# Minibinder variants against a bacterial HxlR-type protein

The target is a bacterial protein containing an HxlR-type helix-turn-helix domain.

Target sequence: MKSKNPKKLAGGCAFRQTLDMLEGKWKFAIIHSLLQHGTLRFKTLERDVAGITPRMLIKELKLLEAHGIVSRQAYATVPPTVEYTLTECGRTLAPIVQAIEEWGLKNQAVISGSLDAQE

The binder is a three-helix miniprotein of 69 residues.

Starting sequence: SDLEDDIMDIFAYYGYLGPEAYEGKFLRDLRGVLRRDGSPEIRAAIRYAKRLYRDALAEEREELAAAAQ

The target site combines helices, strands and loops. It offers basic side chains, including Arg41, Lys43, Arg55 and Lys59, alongside nonpolar ones, including Phe42, Pro54, Ile58, Pro79, Pro80 and Val82.

All structures, and all judgments of whether a swap helps or harms binding, are computed rather than measured. Each design is built on and compared with the template, the best sequence so far, which at first is the starting sequence.

## Helix 1 and the basic residues around it

Design 1 combines Phe11Ala and Glu63His. In the template, binder Phe11 on helix 1 rests against target Pro54 and Ile58, while binder Glu63 on helix 3 forms salt bridges with target Arg55 and Lys59. The predicted binding verdict: worsened, so the template stays. The variant has no reliable pose. Removing an aromatic ring from a nonpolar patch could be costly, as could removing an acid from basic neighbors, and the effects cannot be separated.

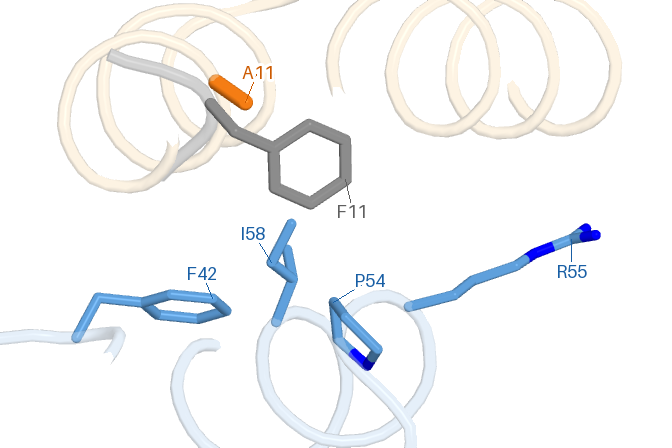
Phe11Ala, with the old side chain in gray, the new one in orange, and target Phe42, Pro54, Arg55 and Ile58 in blue. Throughout, dashed lines are the polar contacts of just the one model drawn; the description keeps to bonds found in a majority of the models.

Design 2 makes Asp5Gln and Ala12Phe, both on helix 1. Binder Asp5 touches target Lys43, and binder Ala12 touches target Phe42 and Val82, with a backbone hydrogen bond to Arg72. In this variant, predicted recognition of the target is intact, and the template is kept. Gln5 meets target Arg41 and hydrogen-bonds to Lys43 and Thr44, while Phe12 reaches target Ile58. However, the pose shifts and binder Phe11 leaves target Pro54 and Ile58, so gains and losses may cancel.

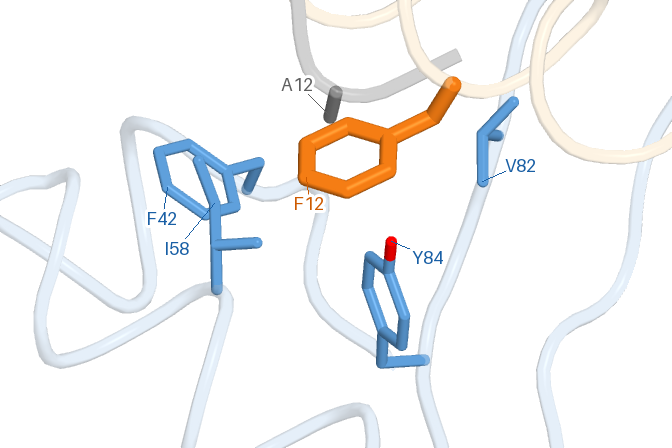
Ala12Phe beside target Phe42, Ile58, Val82 and Tyr84.

Design 3 pairs Ser1Asp with Asp9Glu. The binder's terminal Ser1 has no lasting target contact, whereas Asp9, on helix 1, forms a salt bridge with target Arg41 and lies against Thr81. The bottom line is poorer predicted binding, and neither swap is kept. No dependable pose emerges. Glutamate preserves the charge, so its extra length may be the trouble, though the new terminal acid could contribute.

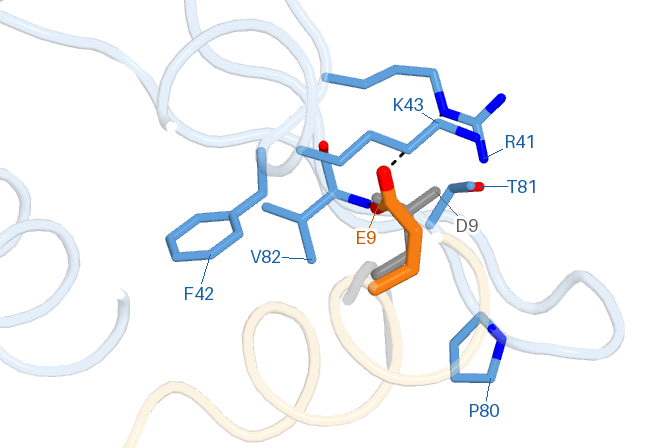
Asp9Glu with target Arg41, Phe42, Thr81 and Val82.

Design 4 carries Asp9Val and Leu17Tyr. Binder Asp9 pairs with target Arg41, and binder Leu17, farther along helix 1, only grazes target Lys62. The computed verdict on binding: much worsened, leaving the template as it is. The complex cannot be modelled with confidence. Valine puts a branched, nonpolar group beside an arginine, a plausible mismatch, but this pair does not isolate it.

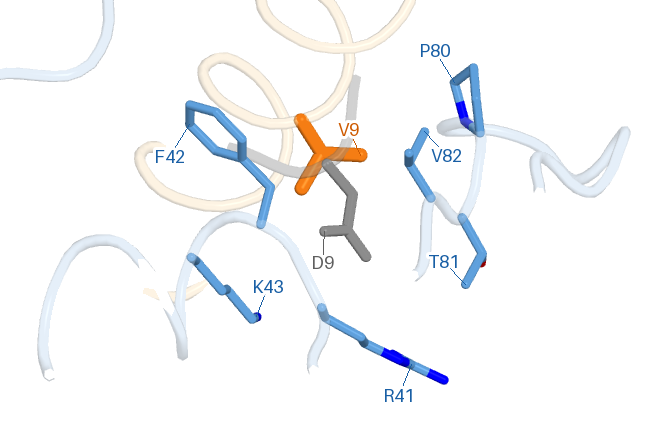
Asp9Val near target Arg41, Lys43, Pro80 and Thr81.

Design 5 is Asp6Ser alone. Binder Asp6, on helix 1, makes a salt bridge with target Arg41 and touches Pro79. Modelled recognition of the target is about the same, and the swap is not adopted. Ser6 keeps the proline contact but loses the bridge, and binder Ala12 parts from target Arg72 and Val82. The bridge seems dispensable, perhaps because binder Asp9 still pairs with the same arginine.

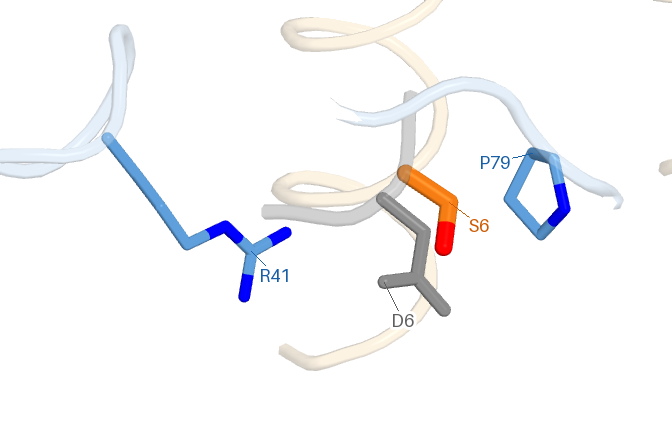
Asp6Ser next to target Arg41 and Pro79.

## The helix 3 flank and the ends of helix 1

Design 6 joins Tyr16Lys and Glu60Asp. Binder Tyr16, late in helix 1, brushes target Ile58 and Lys62, and binder Glu60 on helix 3 leans on target Arg55. Bottom line on the pair: predicted binding unaffected, template unchanged. Lys16 forms a salt bridge with target Glu65 and touches Arg72. The shorter Asp60 holds no contact, and binder Glu63 loses its bridge to target Arg55, so a gain on one helix may offset losses on the other.

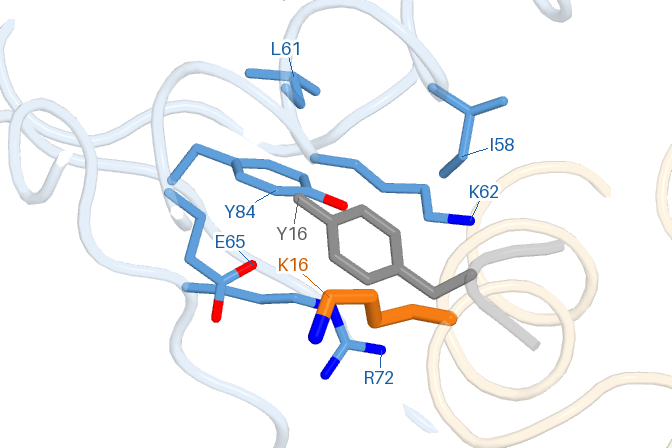
Tyr16Lys among target Ile58, Lys62, Glu65 and Arg72.

Design 7 makes Ser1Ala and Glu59Val. Binder Ser1 has no steady partner, while Glu59 on helix 3 hydrogen-bonds to target Thr53 and lies along Arg55. The predicted binding verdict is steady, and neither swap carries forward. Ala1 stays unengaged. Val59 gives up the hydrogen bond but still touches target Arg55, and binder Tyr14 gains contact with target Pro80, which may compensate for this and other lost contacts.

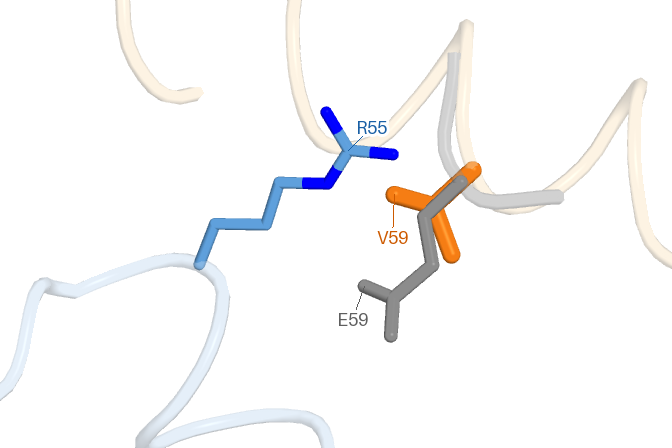
Glu59Val by target Arg55, with the old binder laid onto the new pose.

## The middle of helix 1, facing target Arg41 and Thr81

Design 8 is Asp9Gly, which removes the binder side chain that meets target Arg41 and Thr81. In this variant, computed recognition is intact, and the template keeps its aspartate. Gly9 only skims target Pro80 and Val82, and binder Asp6 also loses its bridge to target Arg41. A negative charge at position 9 is apparently not essential in this template.

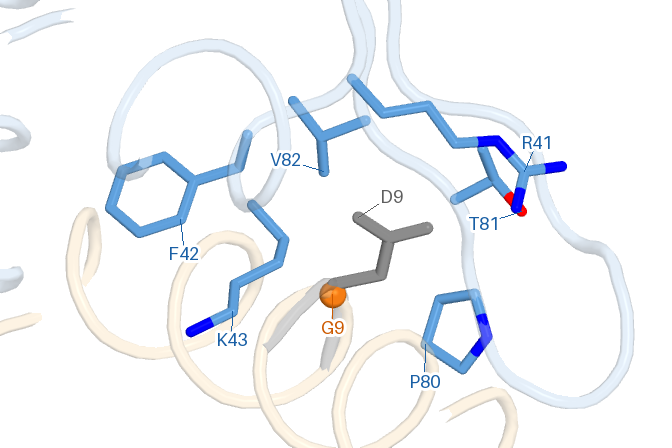
Asp9Gly facing target Arg41, Pro80, Thr81 and Val82.

Design 9 combines Asp9Ile and Ala56Glu. Binder Asp9 bridges to target Arg41, and binder Ala56 on helix 3 sits against target Arg55. The bottom line is far poorer predicted binding, and both swaps are dropped. There is no trustworthy pose to inspect. Since glycine is tolerated at position 9, isoleucine's bulk is a likelier problem than the missing charge, although Glu56 may share the blame.

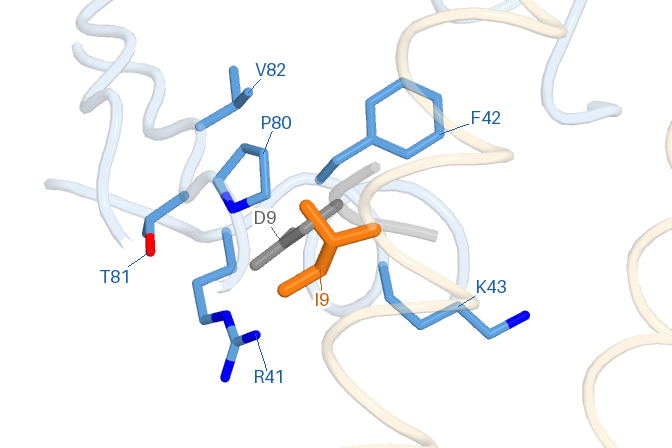
Asp9Ile laid onto the template's pose, near target Arg41, Phe42, Thr81 and Val82.

Design 10 makes Asp9Val by itself, at the same contact with target Arg41 and Thr81. The modelled binding verdict: greatly worsened, so the template stands. The binder finds no reliable placement. Valine alone is therefore enough for a loss like that of design 4, possibly because it branches close to the backbone where space is tight.

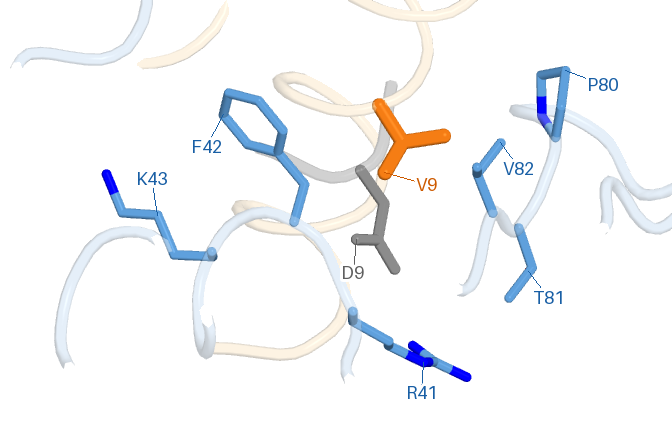
Asp9Val opposite target Arg41, Phe42, Thr81 and Val82.

Design 11, Asp9Pro, again replaces the binder's acid beside target Arg41 and Thr81. Predicted recognition of the target is far poorer, and the swap is discarded. The pose is too uncertain to show why. Proline lacks a backbone amide hydrogen and may distort helix 1 just where it crosses the site.

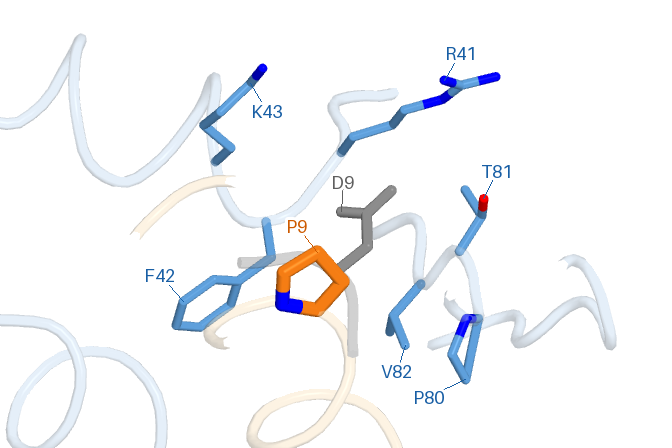
Asp9Pro with target Arg41, Pro80, Thr81 and Val82.

## Around target Ile58 and Pro80

Design 12 brings together Gly15Val and Asp55Glu. Binder Gly15, on helix 1, scarcely reaches target Ile58 and Lys62, and binder Asp55 on helix 3 has no stable contact. Bottom line: greatly improved predicted binding, and this becomes the template. Val15 packs against target Ile58, and the longer Glu55 forms a salt bridge with target Arg55. Binder Glu59 trades its hydrogen bond to target Thr53 for a bridge to Lys59. Added nonpolar packing and better charge pairing are both plausible causes, and neither swap is tested alone.

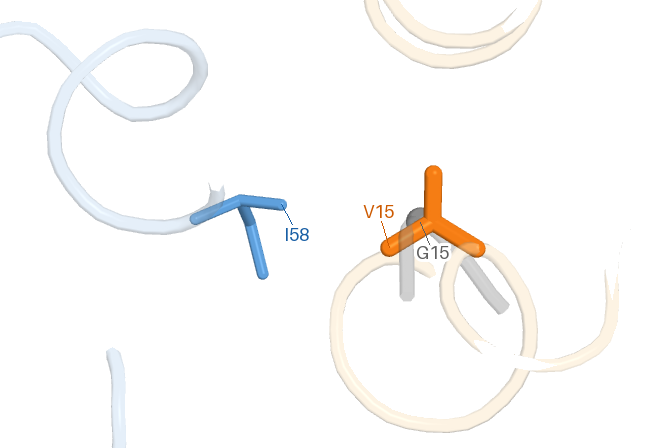
Gly15Val beside target Ile58.

Design 13 is Tyr13Ile. Binder Tyr13, on helix 1, lies on target Ala74 and Pro80 and has a backbone hydrogen bond to Arg72. The computed binding verdict: improved, and Ile13 joins the template. It packs against target Pro80, Thr81 and Val82, while binder Asp9 gains hydrogen bonds to the backbone of target Phe42 and Val82. The more compact side chain probably lets helix 1 settle closer to the target strand.

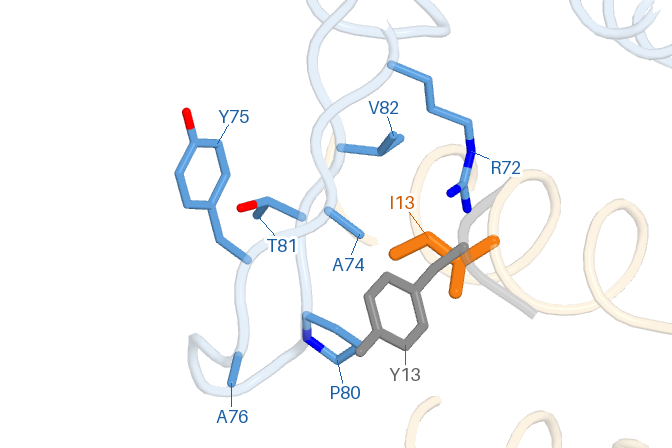
Tyr13Ile among target Arg72, Ala74, Pro80, Thr81 and Val82.

## From the binder's N-terminus along helix 1

Design 14 is Asp2Ser. Binder Asp2, in the opening loop, makes only glancing contact with target Arg41. In the variant, predicted recognition is intact, and the template does not change. Ser2 has no persistent partner, which suggests that this position contributes little.

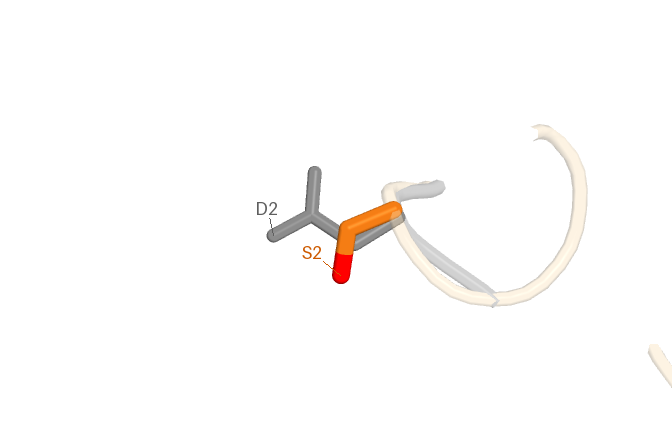
Asp2Ser, with no target residue close enough to be drawn.

Design 15 is Tyr14Val. Binder Tyr14, on helix 1, lightly brushes target Pro80. The bottom line is far poorer modelled binding, so tyrosine stays. No convincing pose is found, and so slight a contact does not explain the loss. The ring may support the binder's own fold, or valine may weaken the helix.

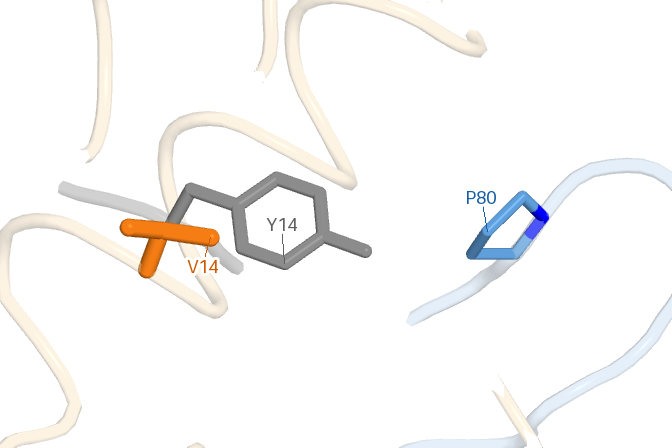
Tyr14Val near target Pro80.

Design 16 is Asp9Trp. Binder Asp9 now bridges to target Arg41, hydrogen-bonds to the backbone of Phe42 and Val82, and rests on Thr81 and Val82. The predicted verdict on binding: much worsened, and aspartate is retained. The variant cannot be placed reliably. The large indole probably cannot fit a space that accepts aspartate or glycine.

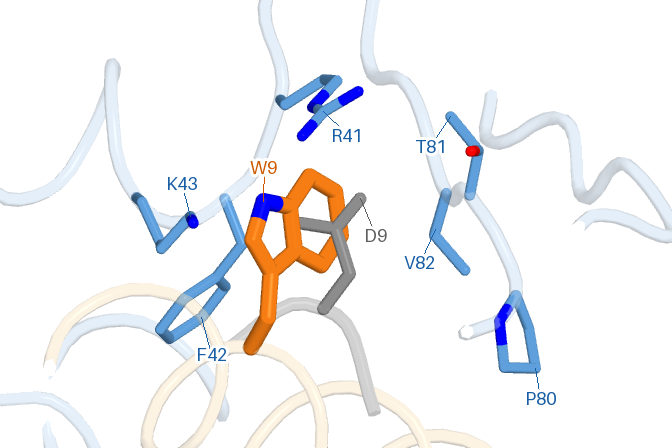
Asp9Trp with target Arg41, Phe42, Thr81 and Val82.

## The target strands and the adjoining helix

Design 17 combines Ile13Met and Glu59Val. Binder Ile13 contacts target Pro80, Thr81 and Val82, and binder Glu59 now forms salt bridges with target Arg55 and Lys59. Computed recognition of the target is far poorer, and neither swap is kept. Met13 retains target Pro80 and Val82 but loses Thr81, Val59 has no steady contact, and binder Asp9 no longer packs against target Val82. Glu59Val is tolerated in design 7, but the glutamate there lacks these bridges, so either swap could be responsible here.

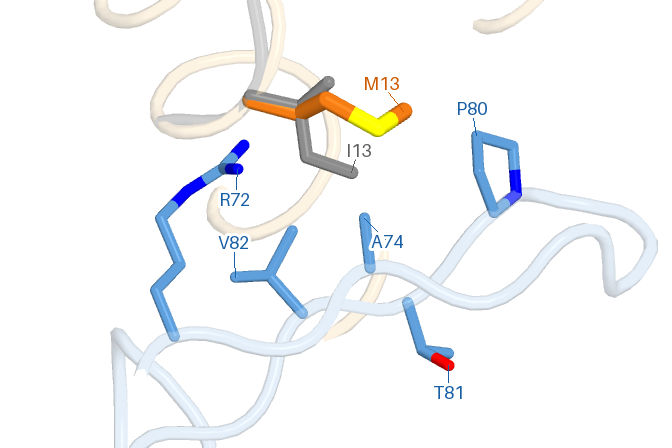
Ile13Met facing target Ala74, Pro80, Thr81 and Val82.

Design 18 pairs Asp2Ser with Tyr16Thr. Binder Asp2 grazes target Arg41, while binder Tyr16 now lies against target Lys62 and Arg72 and hydrogen-bonds to Glu65. Bottom line: improved predicted binding, and both swaps enter the template. Ser2 remains marginal, Thr16 keeps the Arg72 contact, and binder Arg36 on helix 2 gains a hydrogen bond to the backbone of target Val78. Because Asp2Ser alone is neutral on the same template, Thr16 is the likelier cause. It gives up contacts of its own, so the benefit may come indirectly, from how the binder seats.

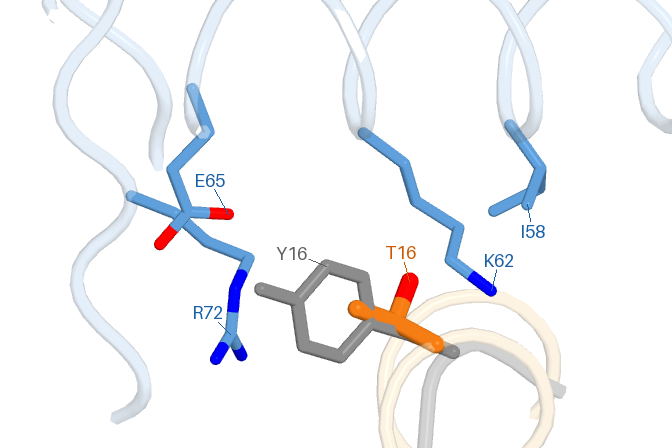
Tyr16Thr beside target Ile58, Lys62, Glu65 and Arg72.

Design 19 makes Asp9Ile and Tyr48Ile. Binder Asp9 holds target Arg41 and the backbone of Phe42 and Val82, and binder Tyr48 on helix 3 covers target Pro54. The modelled binding verdict: greatly worsened, and the template stands. No reliable pose is available. The loss fits the other branched swaps at position 9, but removing the Tyr48 ring may add to it.

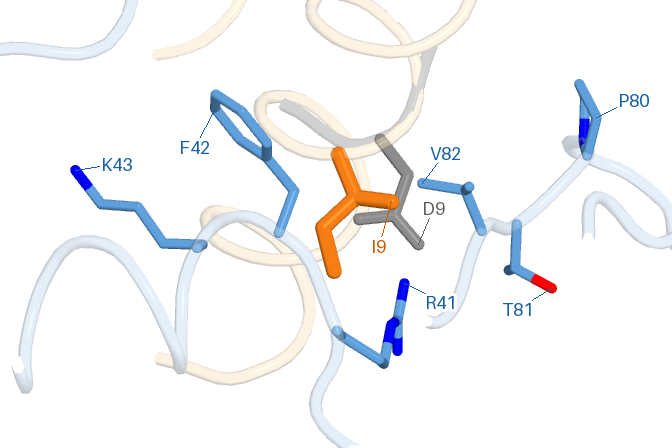
Asp9Ile laid onto the template's pose, with target Arg41, Phe42, Thr81 and Val82.

## The whole interface

The best design overall is design 18, which carries Asp2Ser, Tyr13Ile, Gly15Val, Tyr16Thr and Asp55Glu. Its interface is confidently modelled, and it is predicted to bind far better than the start.

Final sequence: SSLEDDIMDIFAIYVTLGPEAYEGKFLRDLRGVLRRDGSPEIRAAIRYAKRLYREALAEEREELAAAAQ

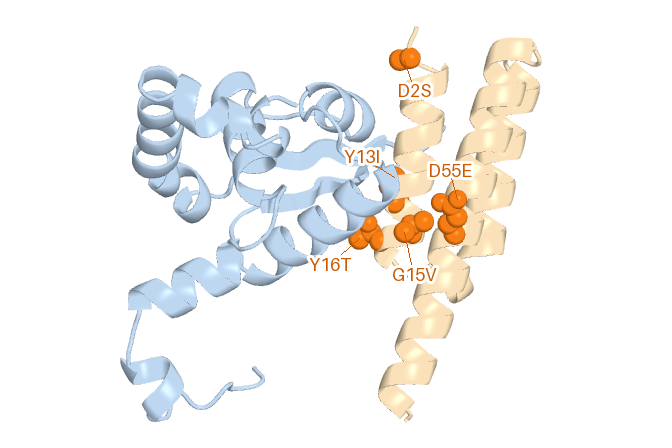
The final complex, with the target in pale blue, the binder in pale orange and the side chains that differ from the start as orange spheres.

The predictions favor a binder whose helix 1 carries most of the interface. Binder Met8, Phe11 and Ala12 cover the nonpolar patch of target Phe42, Pro54 and Ile58, while binder Ile10 and Ile13 follow the target from Pro79 to Val82. Isoleucine is preferred to tyrosine at binder position 13, and threonine appears preferable to tyrosine at 16. Valine at 15 and glutamate at 55 are favored as a pair. On helix 3, the long acidic side chains of Glu55 and Glu59 suit target Arg55 and Lys59.

At binder position 9, the predictions favor aspartate, which is short and can engage both target Arg41 and the nearby backbone. Glycine is tolerated in the starting template. Valine, proline and tryptophan should be avoided there, and probably isoleucine and glutamate, which appear only in paired swaps. Binder Tyr14 is best kept despite its slight contact, and replacing Ile13 and Glu59 together with methionine and valine is strongly disfavored. Binder positions 2 and 6 look more forgiving, each accepting serine with little predicted change.